Substitutions in a Minibinder Against Cysteine Dioxygenase

The target was cysteine dioxygenase type I from Actinocorallia.

Target sequence: MTLTTTEVGAPTLAERARLFAETSDEWLHRVRLDPQGRWYERIEGDEDYEVWIISWLPGQSTGFHDHGGSAGAFAVVLGELEEATLRAEQALSGGRVRHFGTHHIHDVRNVSAAPAVSVHVYSPPLSTMNRYDLTPEGELTVLKTESAEEW

Starting binder sequence: MSSRSNLSSETLKGTLEFLERFLERAYTLLKRFEENDGDEEKLERARASIREAKREYRRVKREYERRQRQQ

Folding the sequences together gives this model.
Amino acid sequence: MTLTTTEVGAPTLAERARLFAETSDEWLHRVRLDPQGRWYERIEGDEDYEVWIISWLPGQSTGFHDHGGSAGAFAVVLGELEEATLRAEQALSGGRVRHFGTHHIHDVRNVSAAPAVSVHVYSPPLSTMNRYDLTPEGELTVLKTESAEEW
Amino acid sequence: MSSRSNLSSETLKGTLEFLERFLERAYTLLKRFEENDGDEEKLERARASIREAKREYRRVKREYERRQRQQ
């Protein structure tokens, strides 16, 4: 008989992101840098969540996007990144964890002069993603919807 | 963006500093894998990562030095 531990002992997404960031020596050897675009790799996952690692050369970004109904958290392990939403921009570095809910729309960017590496946790695992354009008036309009099979 | 050499020099320097830190950590991790009977797949992945990072470091360093000579 297998009992679940989902009650008190289950880690939050932020706690998972922090754990992976603090144990980056277990996965840093997998990281690559790609001048054609962000490099990324899924390093863990099951039905409940998945974990991705991403590298960012200077100038690389996601563009504005959502997460198809998944919630998430991420942390910067090396270097620094900037997260932008409609309301604010903030710098992230030094293992600081950023978490967000199921409807979050953001653009994550490397605006520094050095590469960065980050770890990202999603629950449930990503299935779709809308990409957005930001109008001069400050409105987001959907450009397209991507599926996980494209990644 | 690609036409401005001074901006590229700052990026090249930042990339070199990043790769130096990355390699220090990667060598430390490889040593731990070797000492702790790490599985062969992990060892090969770590060695490949180090080889690629060293190759990129040399490439970026040559370009950085080339631009420094051109002022």

Every structure and every conclusion about binding presented here came from computational prediction, not measurement.

According to the structural model, the first substitution, p.Thr11Glu in the binder's first helix, increased binding. Threonine had rested against target Pro58, while glutamate also reached Ala113. Neither partner is charged, so the added reach may have helped, although binder Arg45 also lost both a like-charge encounter with target Arg32 and a salt bridge to target Glu41. This variant became the incumbent, the best design so far.

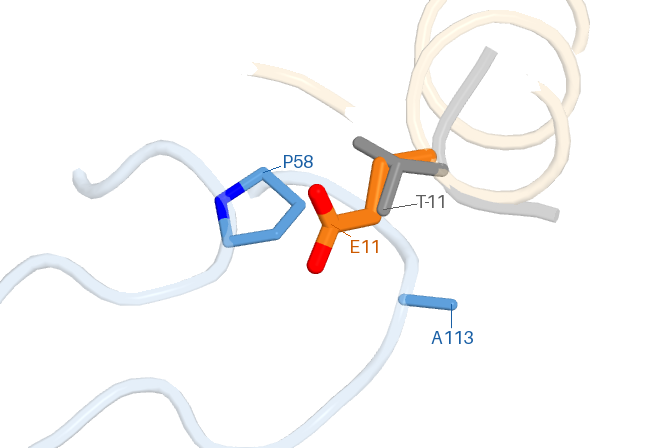
The p.Thr11Glu substitution beside target Pro58 and Ala113, with the old side chain gray, the new one orange and target residues blue. Only one of the repeated predictions is pictured each time, with dashes for its possible hydrogen bonds; the description keeps to bonds found in a majority of the models.

After p.Arg25Met and p.Leu29Thr, both in the first helix, predicted affinity was about the same. Arginine had offered the target a hydrogen bond at Ser24, a salt bridge at Asp25 and packing at Leu28. Methionine kept only the packing, extending it to Leu78, while binder Thr29 added a hydrogen bond to the backbone of target Asp25. Gains and losses perhaps balanced, and the incumbent stayed.

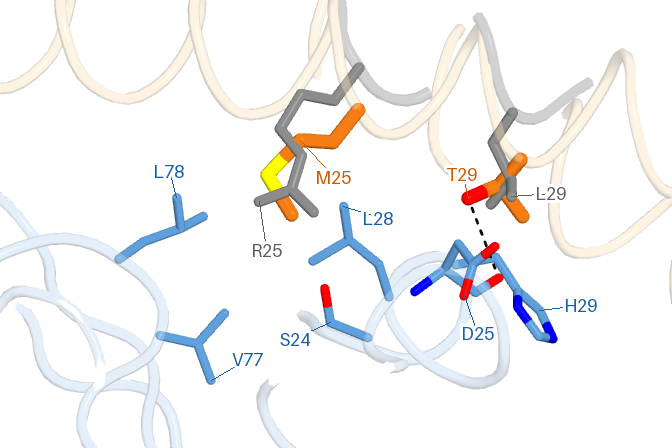
The p.Arg25Met and p.Leu29Thr substitutions near target Ser24, Asp25, Leu28 and Leu78.

One would have expected the next variant, p.Arg25Lys with p.Ser49Ala, to bind more weakly than the incumbent. Lysine retained the charge but only leaned on target Leu28, without arginine's polar bonds or methionine's reach to Leu78. In the second helix, alanine lacked the hydroxyl that had bonded to the backbone of target His29. Either loss could have mattered, and the pair was discarded.

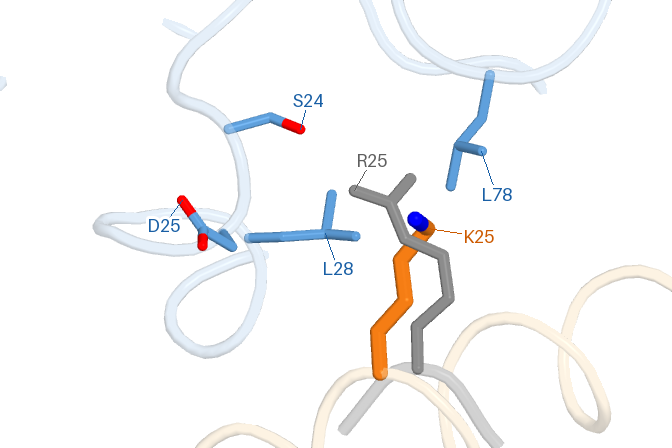
The p.Arg25Lys substitution near target Ser24, Asp25 and Leu28.

Carrying p.Ala26Leu and p.Leu29Thr, the binder was greatly improved in predicted binding. Alanine had made no stable contact, whereas the larger leucine lay against target His29. Binder Thr29 again bonded to the backbone of target Asp25, as now did binder Arg32, and binder Arg45 regained its salt bridge. Since threonine had brought no net gain earlier, leucine was the likelier contributor, though it was not tested alone. Both entered the incumbent.

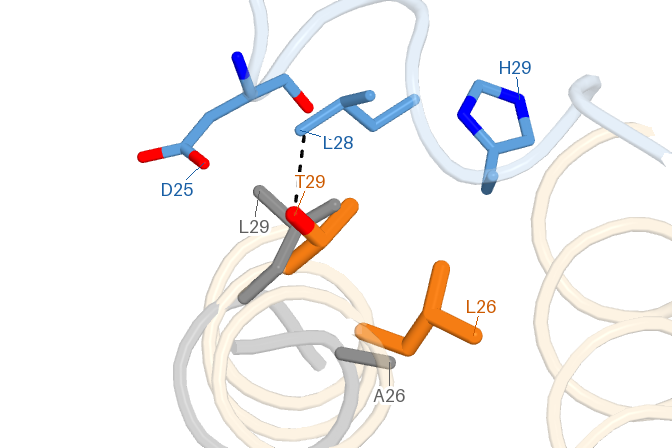
The p.Ala26Leu and p.Leu29Thr substitutions near target Asp25, Leu28 and His29.

The following round combined p.Arg32Ser with p.Phe33Tyr, which weakened computed affinity. Binder Arg32 had reached the backbone of target Asp25 and paired with Glu26, and the short, neutral serine did neither. Tyrosine gave up phenylalanine's packing on target His29 and merely grazed Asp25 and Glu26. Binder Arg45 lost contacts too, so no single cause stood out. Neither substitution was kept.

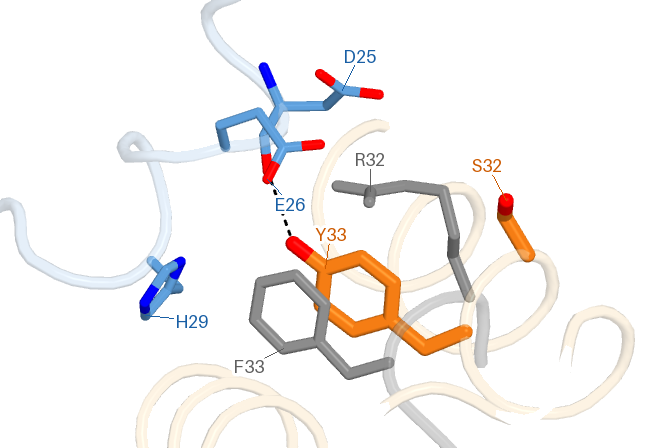
The p.Arg32Ser and p.Phe33Tyr substitutions near target Asp25, Glu26 and His29.

Engineered into the incumbent, p.Glu11Phe and p.Gly14Ile loosened modelled binding severely. Phenylalanine touched target Ala113 but not Pro58. Isoleucine pressed on target Ala113 and Ala114, a loop that glycine had only skimmed. New hydrogen bonds to the target backbone appeared elsewhere, but binder Phe18 lost target Val117, suggesting that bulk near the loop disturbed the helix's seating. The pair was rejected.

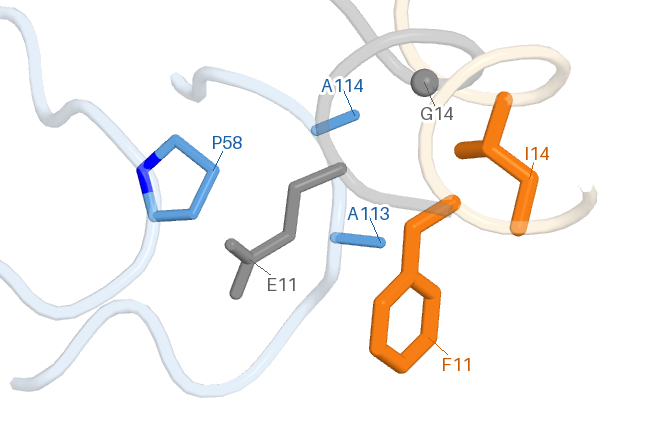
The p.Glu11Phe and p.Gly14Ile substitutions near target Pro58, Ala113 and Ala114.

According to the model, p.Phe18Tyr with p.Phe33Gln decreased binding sharply. Binder Phe18 had sat among target Leu33, Leu78, Pro115 and Val117. Tyrosine bonded to the Pro115 backbone and left Leu33 and Val117, while glutamine scarcely reached target His29. The whole binder shifted, and its Phe22 lost target Val31. A hydroxyl may have suited this hydrophobic patch poorly, though glutamine could have shared the blame. The incumbent stood.

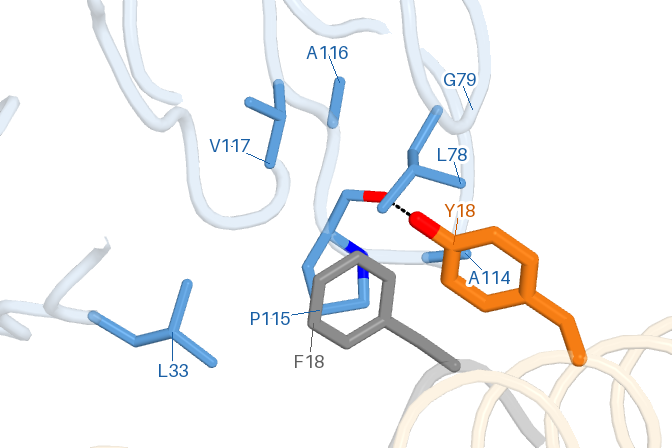
The p.Phe18Tyr substitution among target Leu33, Leu78, Pro115 and Val117.

After p.Glu11Tyr and p.Phe33Tyr, predicted affinity was much lower. Binder Tyr11 still met target Pro58 and Ala113, and binder Tyr33 still met target His29, so the contacts did not explain the decline. Both were dropped.

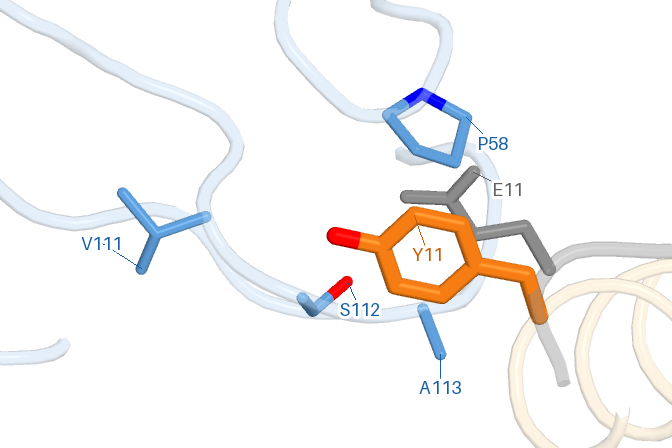
The p.Glu11Tyr substitution near target Pro58 and Ala113.

The variant with p.Glu10Ala and p.Arg45Ala was expected to bind more tightly than the incumbent. Binder position 10 only brushed target Ala113, before and after. Arg45, in the binder's second helix, had packed on target His29 and Arg30, bonded to the Arg30 backbone and paired with Glu41, but it also brought its positive charge close to that of Arg30. Alanine surrendered nearly all of this. Relief of repulsion may have outweighed the losses, although helix-favoring alanine at position 10 could also have helped. This became the incumbent.

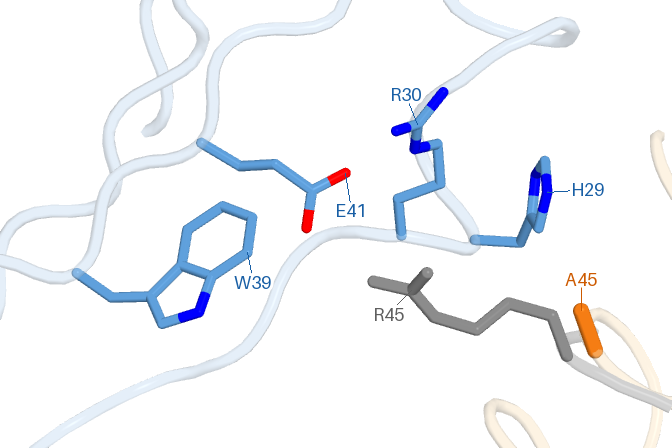
The p.Arg45Ala substitution near target His29, Arg30 and Glu41.

Carrying p.Arg25Met and p.Gly38Ala, the binder was essentially unchanged in predicted binding. Methionine again traded polar bonds to target Ser24 and Asp25 for contact with Leu78. Position 38, in a binder loop, had no lasting target contact with either residue. The incumbent remained.

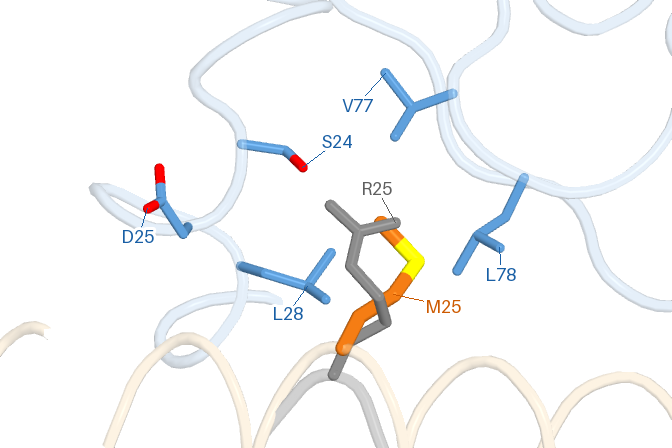
The p.Arg25Met substitution near target Ser24, Asp25, Leu28 and Leu78.

Next came p.Leu43Ile, which left computed affinity about as it was. Neither isomer engaged the target from this position in the second helix, and leucine was retained.

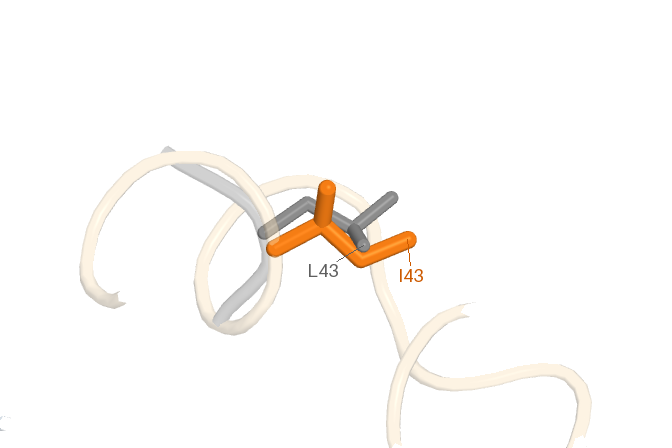
The p.Leu43Ile substitution, with no target residue close enough to be drawn.

Introduced together, p.Glu11Lys and p.Gly14Trp greatly loosened modelled binding. Lysine kept glutamate's partners, target Pro58 and Ala113, and tryptophan settled against Ala113. Despite some new contacts elsewhere, binder Phe18 lost target Leu33 and Val117, and binder Thr29 lost its hydrogen bond. As with isoleucine, bulk at position 14 may have lifted Phe18 from its patch, though the charge reversal could not be excluded. The pair was set aside.

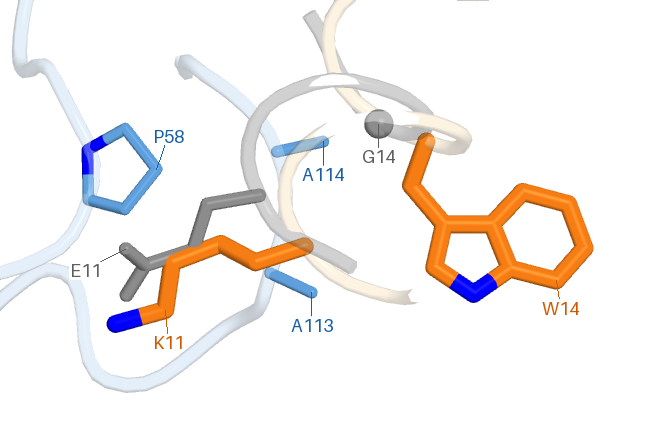
The p.Glu11Lys and p.Gly14Trp substitutions near target Pro58, Ala113 and Ala114.

In the model, p.Lys42Arg and p.Arg67His, both in the second helix, left binding largely unaffected. Arginine formed a salt bridge to target Glu26 that lysine had not, while position 67 stayed out of contact. Exposed ion pairs often contribute little because water competes for them, which may have applied here. Neither was adopted.

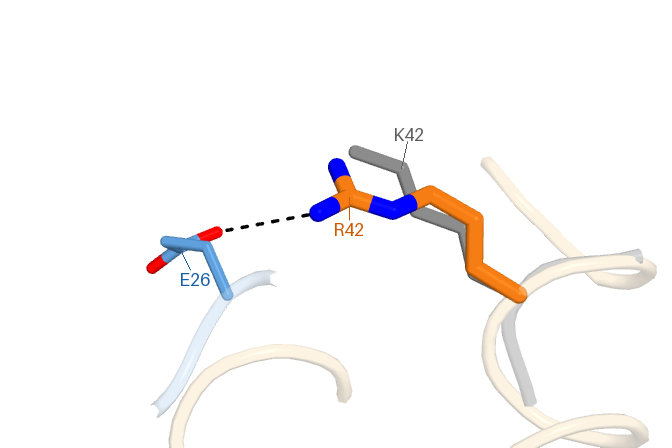
The p.Lys42Arg substitution beside target Glu26.

After p.Ala10Ser and p.Phe33Met, predicted affinity was lower. Serine, like alanine, hardly touched target Ala113. Flexible methionine largely lost the contact that phenylalanine's flat ring had made with target His29, a plausible cause, although serine also favors helices less than alanine does. The incumbent was kept.

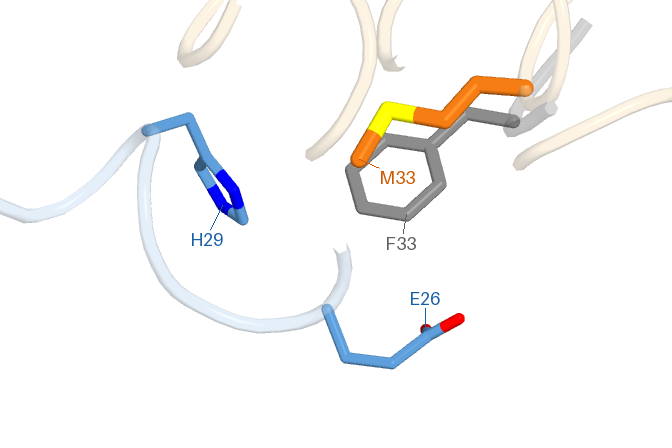
The p.Phe33Met substitution near target Glu26 and His29.

Tested alone, p.Arg25Met was expected to bind about as tightly as the incumbent. The bonds to target Ser24 and Asp25 vanished, while methionine and binder Arg21 and Phe22 gained contact with target Leu78. Hydrophobic packing apparently could stand in for the polar bonds without surpassing them. Arginine stayed.

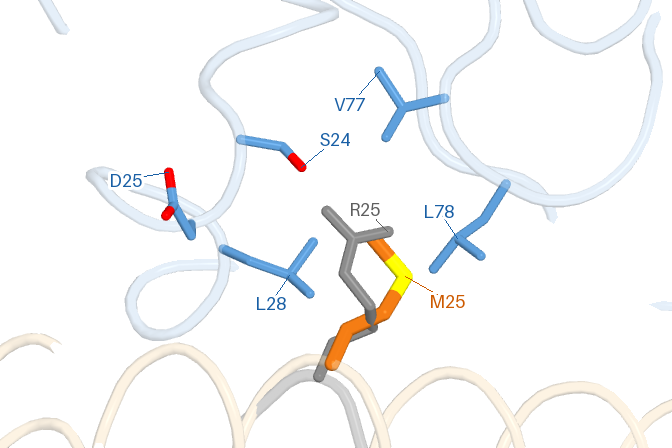
The p.Arg25Met substitution near target Ser24, Asp25, Leu28 and Leu78.

Carrying p.Ser2Leu, the binder was virtually unchanged in predicted binding. Leucine reached target Leu33 and Leu57, where serine had made no stable contact, but a loop at the chain's end may be too mobile to profit from such packing. It was not carried forward.

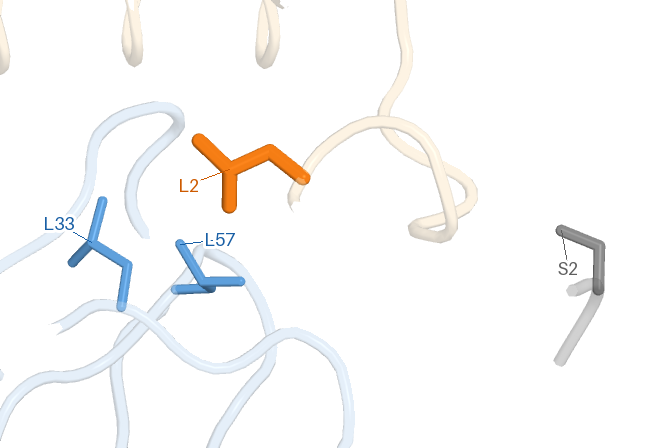
The p.Ser2Leu substitution near target Leu33 and Leu57, with the old binder laid onto the new pose.

The pairing of p.Leu26Asn with p.Phe33Trp left computed affinity much as it was. Asparagine preserved leucine's contact with target His29 and bonded to its backbone, and tryptophan covered both His29 and Glu26 of the target, but binder Thr29 lost its hydrogen bond. Keeping His29 covered seemed compatible with different side chains. The incumbent held.

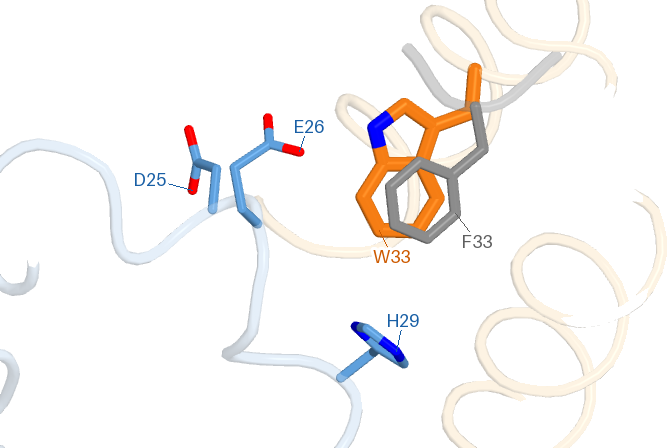
The p.Phe33Trp substitution near target Asp25, Glu26 and His29.

The best design overall therefore carried p.Glu10Ala, p.Thr11Glu, p.Ala26Leu, p.Leu29Thr and p.Arg45Ala. It was predicted to bind far better than the starting design, with a confidently modelled interface.

Final binder sequence: MSSRSNLSSAELKGTLEFLERFLERLYTTLKRFEENDGDEEKLEAARASIREAKREYRRVKREYERRQRQQ

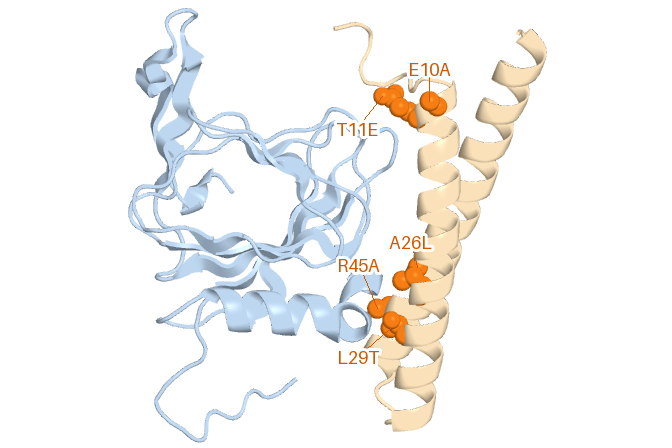
The final complex, with the target pale blue, the binder pale orange and side chains differing from the start as orange spheres.

The predictions favored an interface carried mainly by the binder's first helix. Phe18 occupied the target's hydrophobic patch of Leu33, Leu78, Pro115 and Val117, flanked by binder Thr15 on target Pro115 and binder Phe22 on target Leu28 and Val31. Glutamate was preferred at binder position 11, against target Pro58 and Ala113, with glycine retained at 14. Target His29 was well covered by binder Leu26, Thr29, Phe33 and Ser49, and asparagine at 26 with tryptophan at 33 served about equally. Binder Thr29 and Ser49 also supplied hydroxyls to the target backbone, binder Arg32 paired with target Glu26, and binder position 25 accepted arginine or methionine.

The predictions disfavored variants with bulk at binder position 14, an aromatic residue or lysine at 11, tyrosine at 18, or tyrosine, glutamine or methionine at 33. Losing Arg32, combining Lys25 with Ala49, and keeping Arg45 beside target Arg30 also looked unfavorable. All these cautions came from paired substitutions, so individual effects remained uncertain. Extra peripheral contacts from binder positions 2 and 42 brought no clear predicted gain.